Tuning a nanobody against Mini-ribonuclease 3

The surface this nanobody covers on Mini-ribonuclease 3 from Cyanophyceae consists of two helices and the loops that follow them, mixing hydrophobic and polar side chains. All structures here are computed, as is every verdict on whether a replacement strengthens, weakens or preserves binding; nothing is measured.

Target: MTLSDTQLRSLSPLALAYIGDAVYELFVRSCYLVPPQRVQAYHRQVVSQVRAEQQAHYLELLRPHLTQAEEEITRRGRNAAPKRRQRAQPADYQQATALEALMGYLYLTDSQRLVEVLSYLPLNEEAP

Starting nanobody: EVQLVESGGGLVQAGGSLRLSCVASGITLSNAWLAWYRQPPGNERDWVATILAVLLLYADSVKGRFTVSRDNAKNTLYLQMNSLEPEDTATYYCWDYRNRIWGQGTLVTVSS

Predicted structure:
Amino acid sequence: MTLSDTQLRSLSPLALAYIGDAVYELFVRSCYLVPPQRVQAYHRQVVSQVRAEQQAHYLELLRPHLTQAEEEITRRGRNAAPKRRQRAQPADYQQATALEALMGYLYLTDSQRLVEVLSYLPLNEEAP
Amino acid sequence: EVQLVESGGGLVQAGGSLRLSCVASGITLSNAWLAWYRQPPGNERDWVATILAVLLLYADSVKGRFTVSRDNAKNTLYLQMNSLEPEDTATYYCWDYRNRIWGQGTLVTVSS
């Protein structure tokens, strides 16, 4: 970890969510890149995983696996989210921001934990 | 069922090289989330490297010395270890994040 505890505590939940948005999308895009697909199909799969409604659902799937510190980050992200920025339901947008803040936090503090947490999500799983 | 079988461990002198293999069955490696871990004698398992589809992540202690690769035709994950040090002595394990399955491990001993 390259940031001090003081530096980490000084980062706003929205800053964590901004970097977390990029981190989450990188992982999602990586999951669907192989095997190769037509770009339109690839795009649709990625969009289905990054839309606020899906991120809100995924955060609920993660809750049993989160530490107390990680739960606190999600609460901070939810509370910091603008309430009427998007056409998505306001609660979904708040929960999506919470997930993104968590992703940003883990990216900056423990990338191995980030991968472990993401592994609980059904990203690029083949359903029965 | 998902199974992971490691091989390629052995005794090697400091500064030497070794390549470990992890043969997977029951999964398709091209999209798998796999990692190499190692357990030094008397210690807990430490993360070494992760391959997540096309992404490669390495622990700082091995960057520049270790390389992960895979052969999809053989459904095998590799760990190429160069410039080995006595501190790299450990049992090396392959891990599948999604199925929560460990391999049985392969012992690497690096002598001074």

Numbering is sequential along each chain, with no antibody scheme. Initially, the nanobody's Trp33 in CDR1 rests against target Cys31, Val115, Leu118, Ser119 and Leu123. CDR2 covers the helix bearing target Phe27, CDR3 covers the one bearing target Ser119, and framework Tyr37 and Trp47 hydrogen-bond to target Gln112. Each mutant is built from and compared with the template, the best design so far. Replaced residues always belong to the nanobody, and the partners they touch to the target.

The first mutant has serine in place of Leu55, a CDR2 residue lying against Leu26, Phe27 and Ser30. It is computed to be unfavorable. Serine only grazes Ser30, and nanobody Val54 stops packing there, suggesting that a small polar side chain covers this patch poorly.

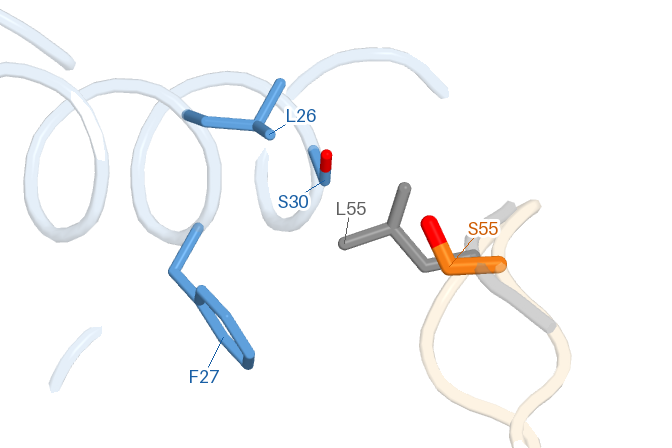
Serine (orange) in place of Leu55 (gray), with target Leu26, Phe27 and Ser30 in blue. Here and below, any dashes link polar atoms that lie close in one sampled model; some don't hold up in repeat predictions, and the text doesn't count them.

Proline in place of Leu57, which sits in CDR2 and brushes Val115, is computed to be strongly unfavorable. No reliable binding mode emerges. Since leucine contributes little contact, proline may be distorting the backbone.

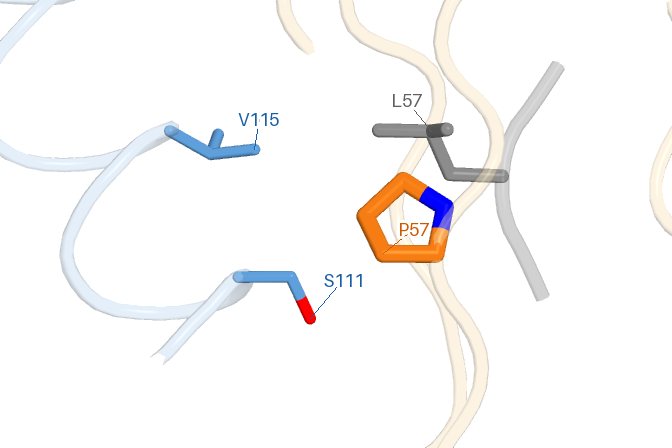
Proline in place of Leu57, near target Ser111 and Val115.

Glycine in place of Asn31 removes a CDR1 side chain that skims Val34, Pro35 and Asn124. This is computed to be neutral, and the template stays. Only a faint touch on Asn124 remains, so the asparagine probably adds little.

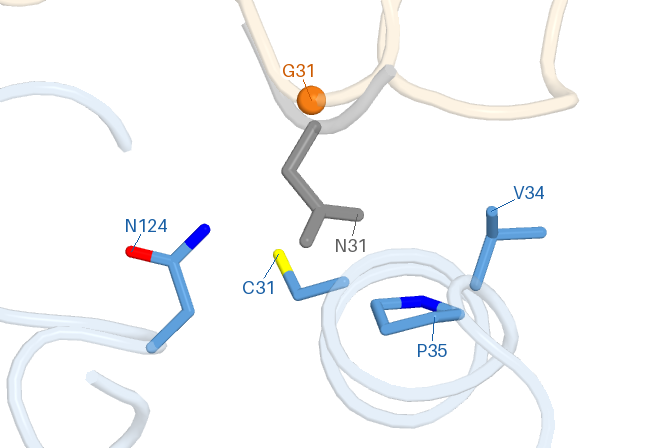
Glycine in place of Asn31, near target Val34, Pro35 and Asn124.

Next is glycine in place of Tyr97, the CDR3 residue that hydrogen-bonds to Gln112 and lies along Val115, Glu116 and Ser119. The mutant is computed to be strongly unfavorable and cannot be placed with confidence. Lost helix coverage and a floppier loop could both contribute.

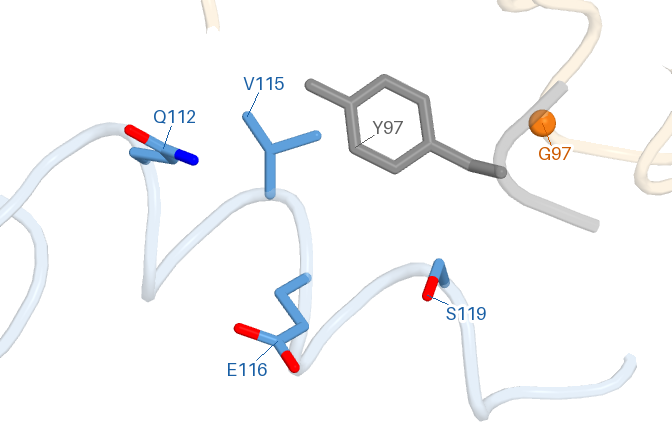
Glycine in place of Tyr97, near target Gln112, Val115, Glu116 and Ser119.

Another mutant puts lysine in place of both Asn31, with its light loop contacts, and Arg98, which hydrogen-bonds from CDR3 to the backbone of Leu121 and Leu123. Computed to be favorable, the pair becomes the template. Lys31 gains a backbone hydrogen bond with Asn124, while Lys98 only grazes arginine's partners and nanobody Leu55 leaves Leu26. The new bond may help, but these mixed changes do not clearly explain the gain.

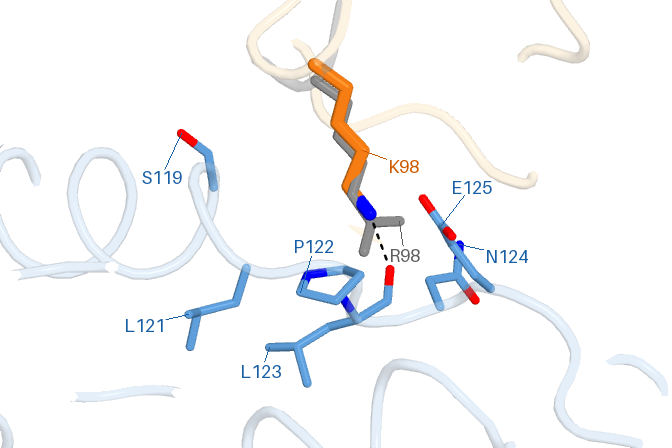
Lysine in place of Arg98, near target Leu121, Leu123 and Asn124.

Asparagine in place of Leu52, which leans on Phe27 from CDR2, comes with valine in place of Tyr97, which covers Val115, Glu116 and Ser119. Together they are computed to be strongly unfavorable, leaving no dependable pose. Packing on either helix could be suffering.

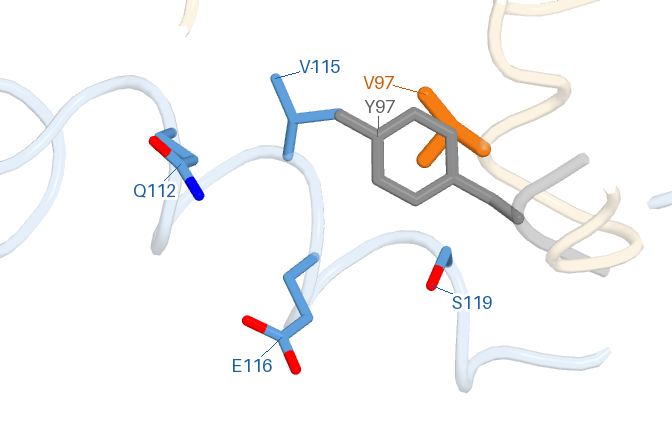
Valine in place of Tyr97, near target Val115, Glu116 and Ser119.

Tyrosine in place of Arg100 alters a CDR3 residue that hydrogen-bonds to Ser119 and rests against Tyr120. The result is computed to be strongly unfavorable. Tyrosine keeps the Tyr120 contact and nanobody Leu55 regains Leu26, but the hydrogen bond disappears, suggesting that packing alone is insufficient here.

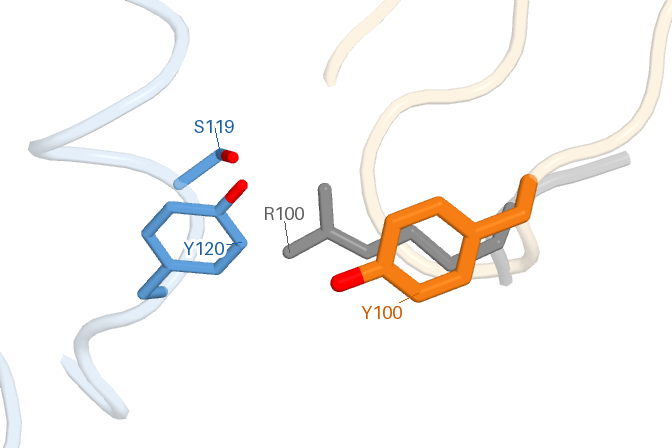
Tyrosine in place of Arg100, near target Ser119 and Tyr120.

Now take asparagine in place of Tyr97, on the Val115 to Ser119 stretch, with phenylalanine in place of Lys98, which brushes Leu121 and Leu123. This is computed to be neutral and is not kept. The nanobody shifts, with Asn97 meeting Ser119 and Phe98 meeting Asn124. Its Trp47 gains Ser111 and Val115, its Lys31 trades the Asn124 bond for contact with Pro35, and its Trp33 loses Cys31 and Leu123. New contacts apparently can offset losing the tyrosine.

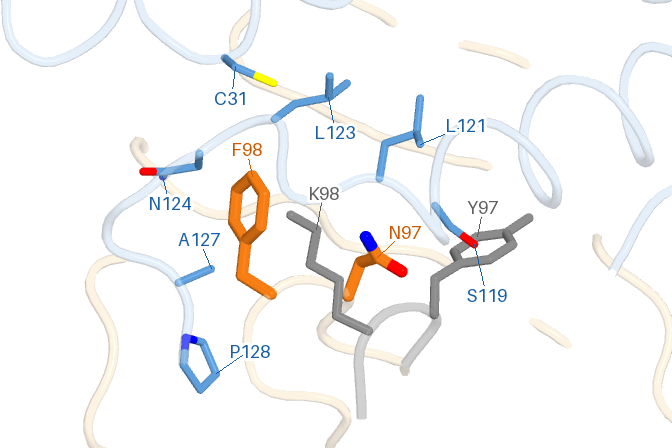
Asparagine in place of Tyr97 and phenylalanine in place of Lys98, near target Ser119 and Asn124.

Leucine in place of Val54, which contacts Ser30 and Leu33 from CDR2, is paired with histidine in place of the helix-covering Tyr97. The combination is computed to be strongly unfavorable, with no trustworthy pose. Leucine may fit badly or histidine may cover too little, but the effects cannot be separated.

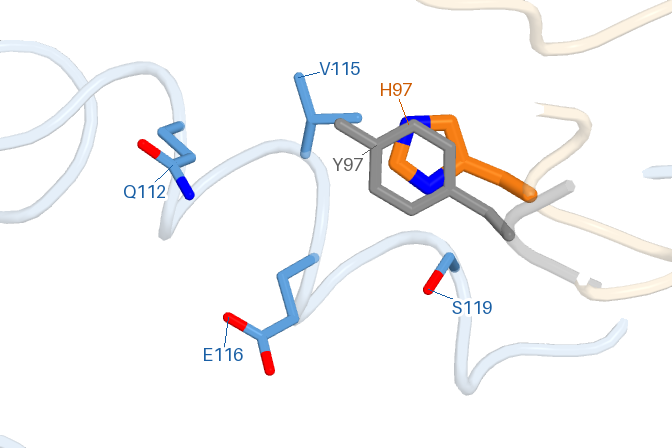
Histidine in place of Tyr97, near target Val115, Glu116 and Ser119.

Within CDR2, glutamine goes in place of Thr50, which touches Val115, and tyrosine in place of Leu55, which touches Phe27 and Ser30. This is computed to be strongly unfavorable, and the nanobody's placement becomes uncertain. Both side chains grow, so crowding is plausible.

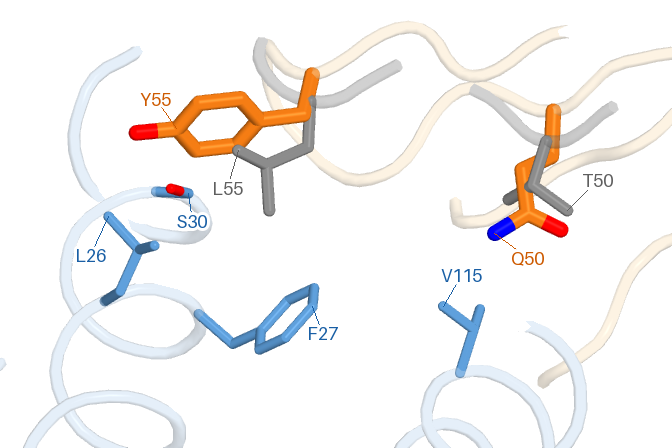
Glutamine in place of Thr50 and tyrosine in place of Leu55, near target Phe27, Ser30 and Val115.

Asparagine in place of Arg100, the partner of Ser119 and Tyr120, is computed to be strongly unfavorable. No convincing pose results. Although polar, asparagine is probably too short to bond and pack as arginine does.

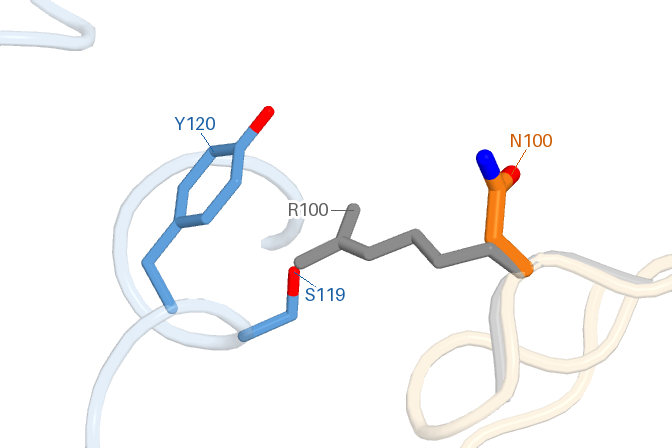
Asparagine in place of Arg100, overlaid on the template's pose near target Ser119 and Tyr120.

Valine in place of Ala53 enlarges a CDR2 residue that just reaches Ser30 and Cys31. It is computed to be favorable and joins the template. Valine keeps those light contacts and adds one with Val34, perhaps filling a small gap at the helix's end.

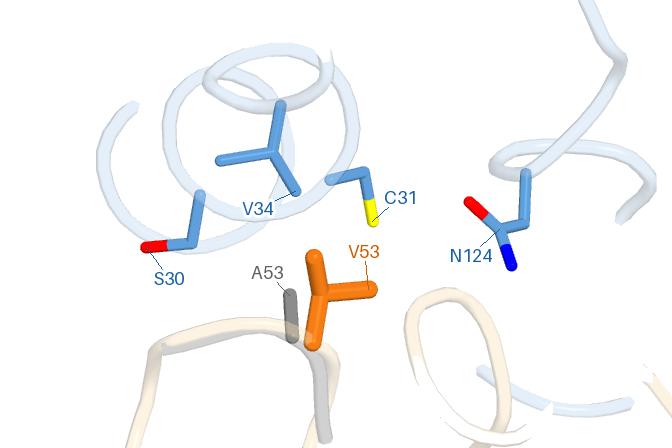
Valine in place of Ala53, near target Ser30, Cys31 and Val34.

Arginine in place of Lys31, which has the backbone bond with Asn124, accompanies tryptophan in place of Leu55, which sits on Phe27 and Ser30. The pair is computed to be strongly unfavorable. Arginine meets Glu126 instead, and tryptophan keeps only Phe27. Nanobody Leu57 gains Ser111, but nanobody Trp33, Tyr37 and Val54 lose packing against Val115, Gln112 and Ser30, respectively. The bulky ring may unsettle the interface, though arginine could share the blame.

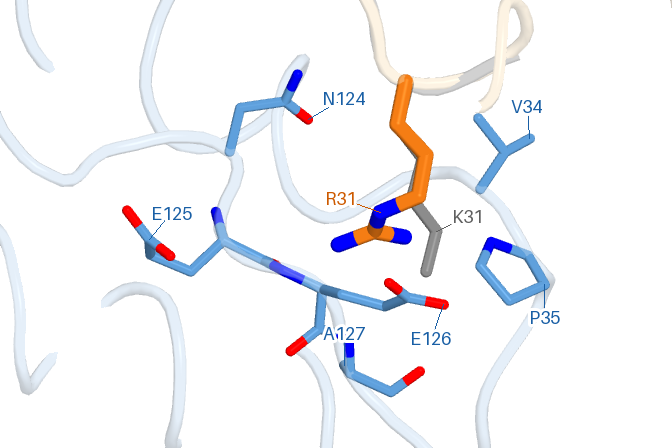
Arginine in place of Lys31, near target Asn124 and Glu126.

Serine in place of Ala32, a CDR1 residue without a consistent target partner, comes with isoleucine in place of Val53, which skims Ser30, Cys31 and Val34. This is computed to be unfavorable. Serine makes no lasting contact and isoleucine adds a faint one with Asn124, while nanobody Tyr37, Thr50 and Tyr97 lose packing against Gln112, Val115 and Glu116, respectively. Either replacement might nudge the nanobody off that helix.

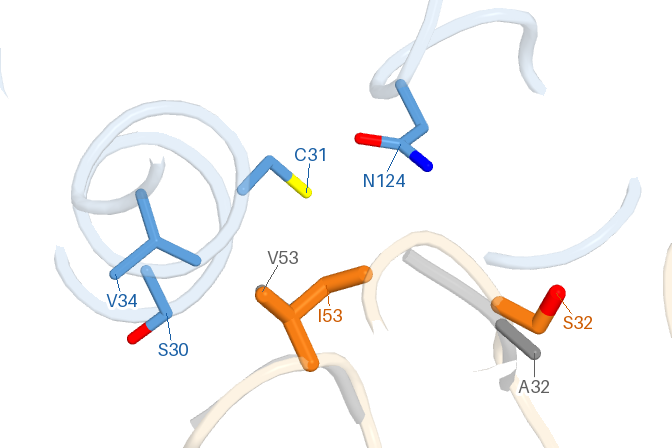
Serine in place of Ala32 and isoleucine in place of Val53, with target Ser30, Cys31, Val34 and Asn124.

Leucine in place of Val54, on Ser30 and Leu33, now appears with valine in place of Lys98, which in this template hydrogen-bonds to the Leu121 backbone. The mutant is computed to be strongly unfavorable. Leucine finds no stable partner, valine merely brushes Asn124, and nanobody Trp33 loses Leu123. Both sites seem to loosen, and valine's side chain cannot donate the lost bond.

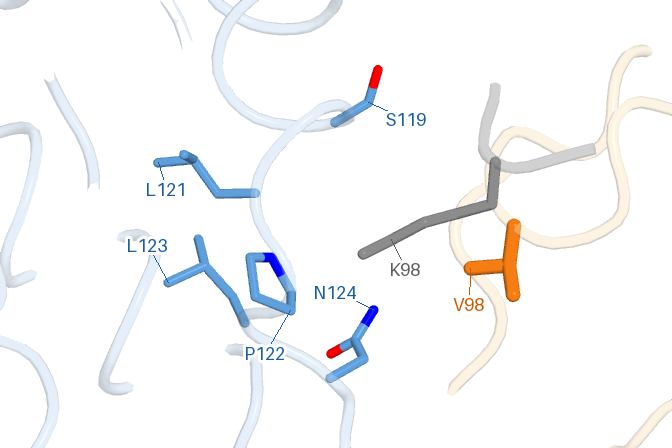
Valine in place of Lys98, near target Leu121, Leu123 and Asn124.

Isoleucine in place of Leu55, on Phe27 and Ser30, is combined with phenylalanine in place of Leu57, which grazes Phe27 and Val115. The pair is computed to be favorable, and both are carried forward. Isoleucine adds Leu26, and phenylalanine settles against Phe27, Ser111 and Val115, although nanobody Val54 loses Ser30. Fuller hydrophobic coverage across both helices probably explains their joint benefit.

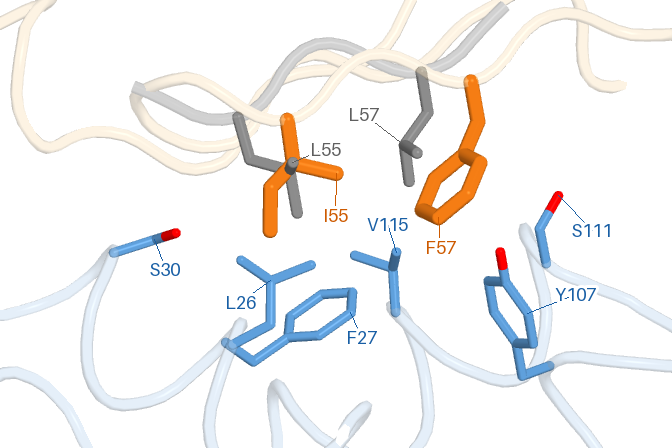
Isoleucine in place of Leu55 and phenylalanine in place of Leu57, near target Leu26, Phe27, Ser111 and Val115.

Valine in place of Leu52, which rests on Phe27, is computed to be favorable and is kept. Valine retains Phe27 and also meets Val115, so its compact branched shape may sit better between the helices.

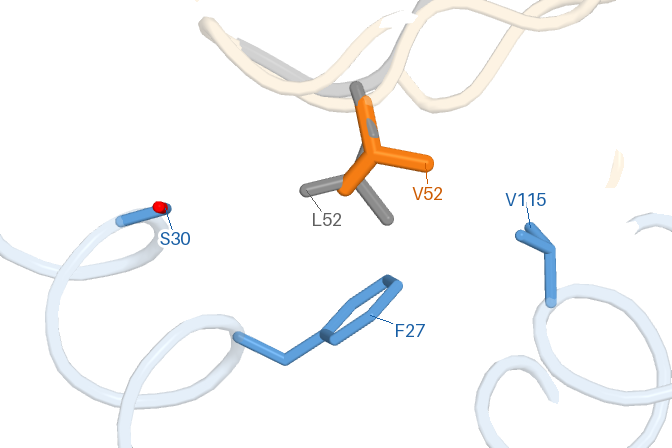
Valine in place of Leu52, near target Phe27, Ser30 and Val115.

That mutant is the best overall, computed to be strongly favorable relative to the start. It carries Lys31, Val52, Val53, Ile55, Phe57 and Lys98.

Final nanobody: EVQLVESGGGLVQAGGSLRLSCVASGITLSKAWLAWYRQPPGNERDWVATIVVVILFYADSVKGRFTVSRDNAKNTLYLQMNSLEPEDTATYYCWDYKNRIWGQGTLVTVSS

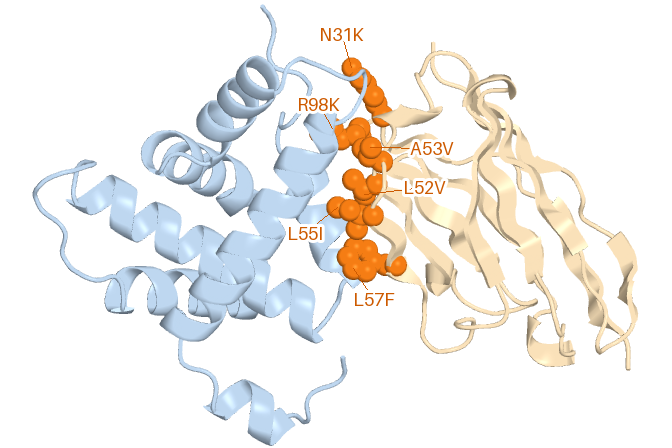
The final complex, with the target pale blue, the nanobody pale orange and the replaced side chains as orange spheres.

Against this target, the predictions favor a closely fitted hydrophobic center. Nanobody Trp33, never replaced, spans both helices. Around target Leu26, Phe27, Ser30 and Leu33, the preferred CDR2 has branched aliphatic side chains, with valines at 52 to 54 and isoleucine at 55, while an aromatic ring at 57 reaches target Phe27, Tyr107, Ser111 and Val115.

In CDR3, they favor Tyr97 along the target helix, although one shifted mutant manages without it, and long hydrogen-bond donors: Lys98 for the target's Leu121 backbone and especially Arg100 for target Ser119 and Tyr120. They argue against serine at nanobody position 55, proline at 57, glycine at 97, and tyrosine or asparagine at 100. Large aromatics at 55 and leucine at 54 also look risky, though they appear only alongside other replacements.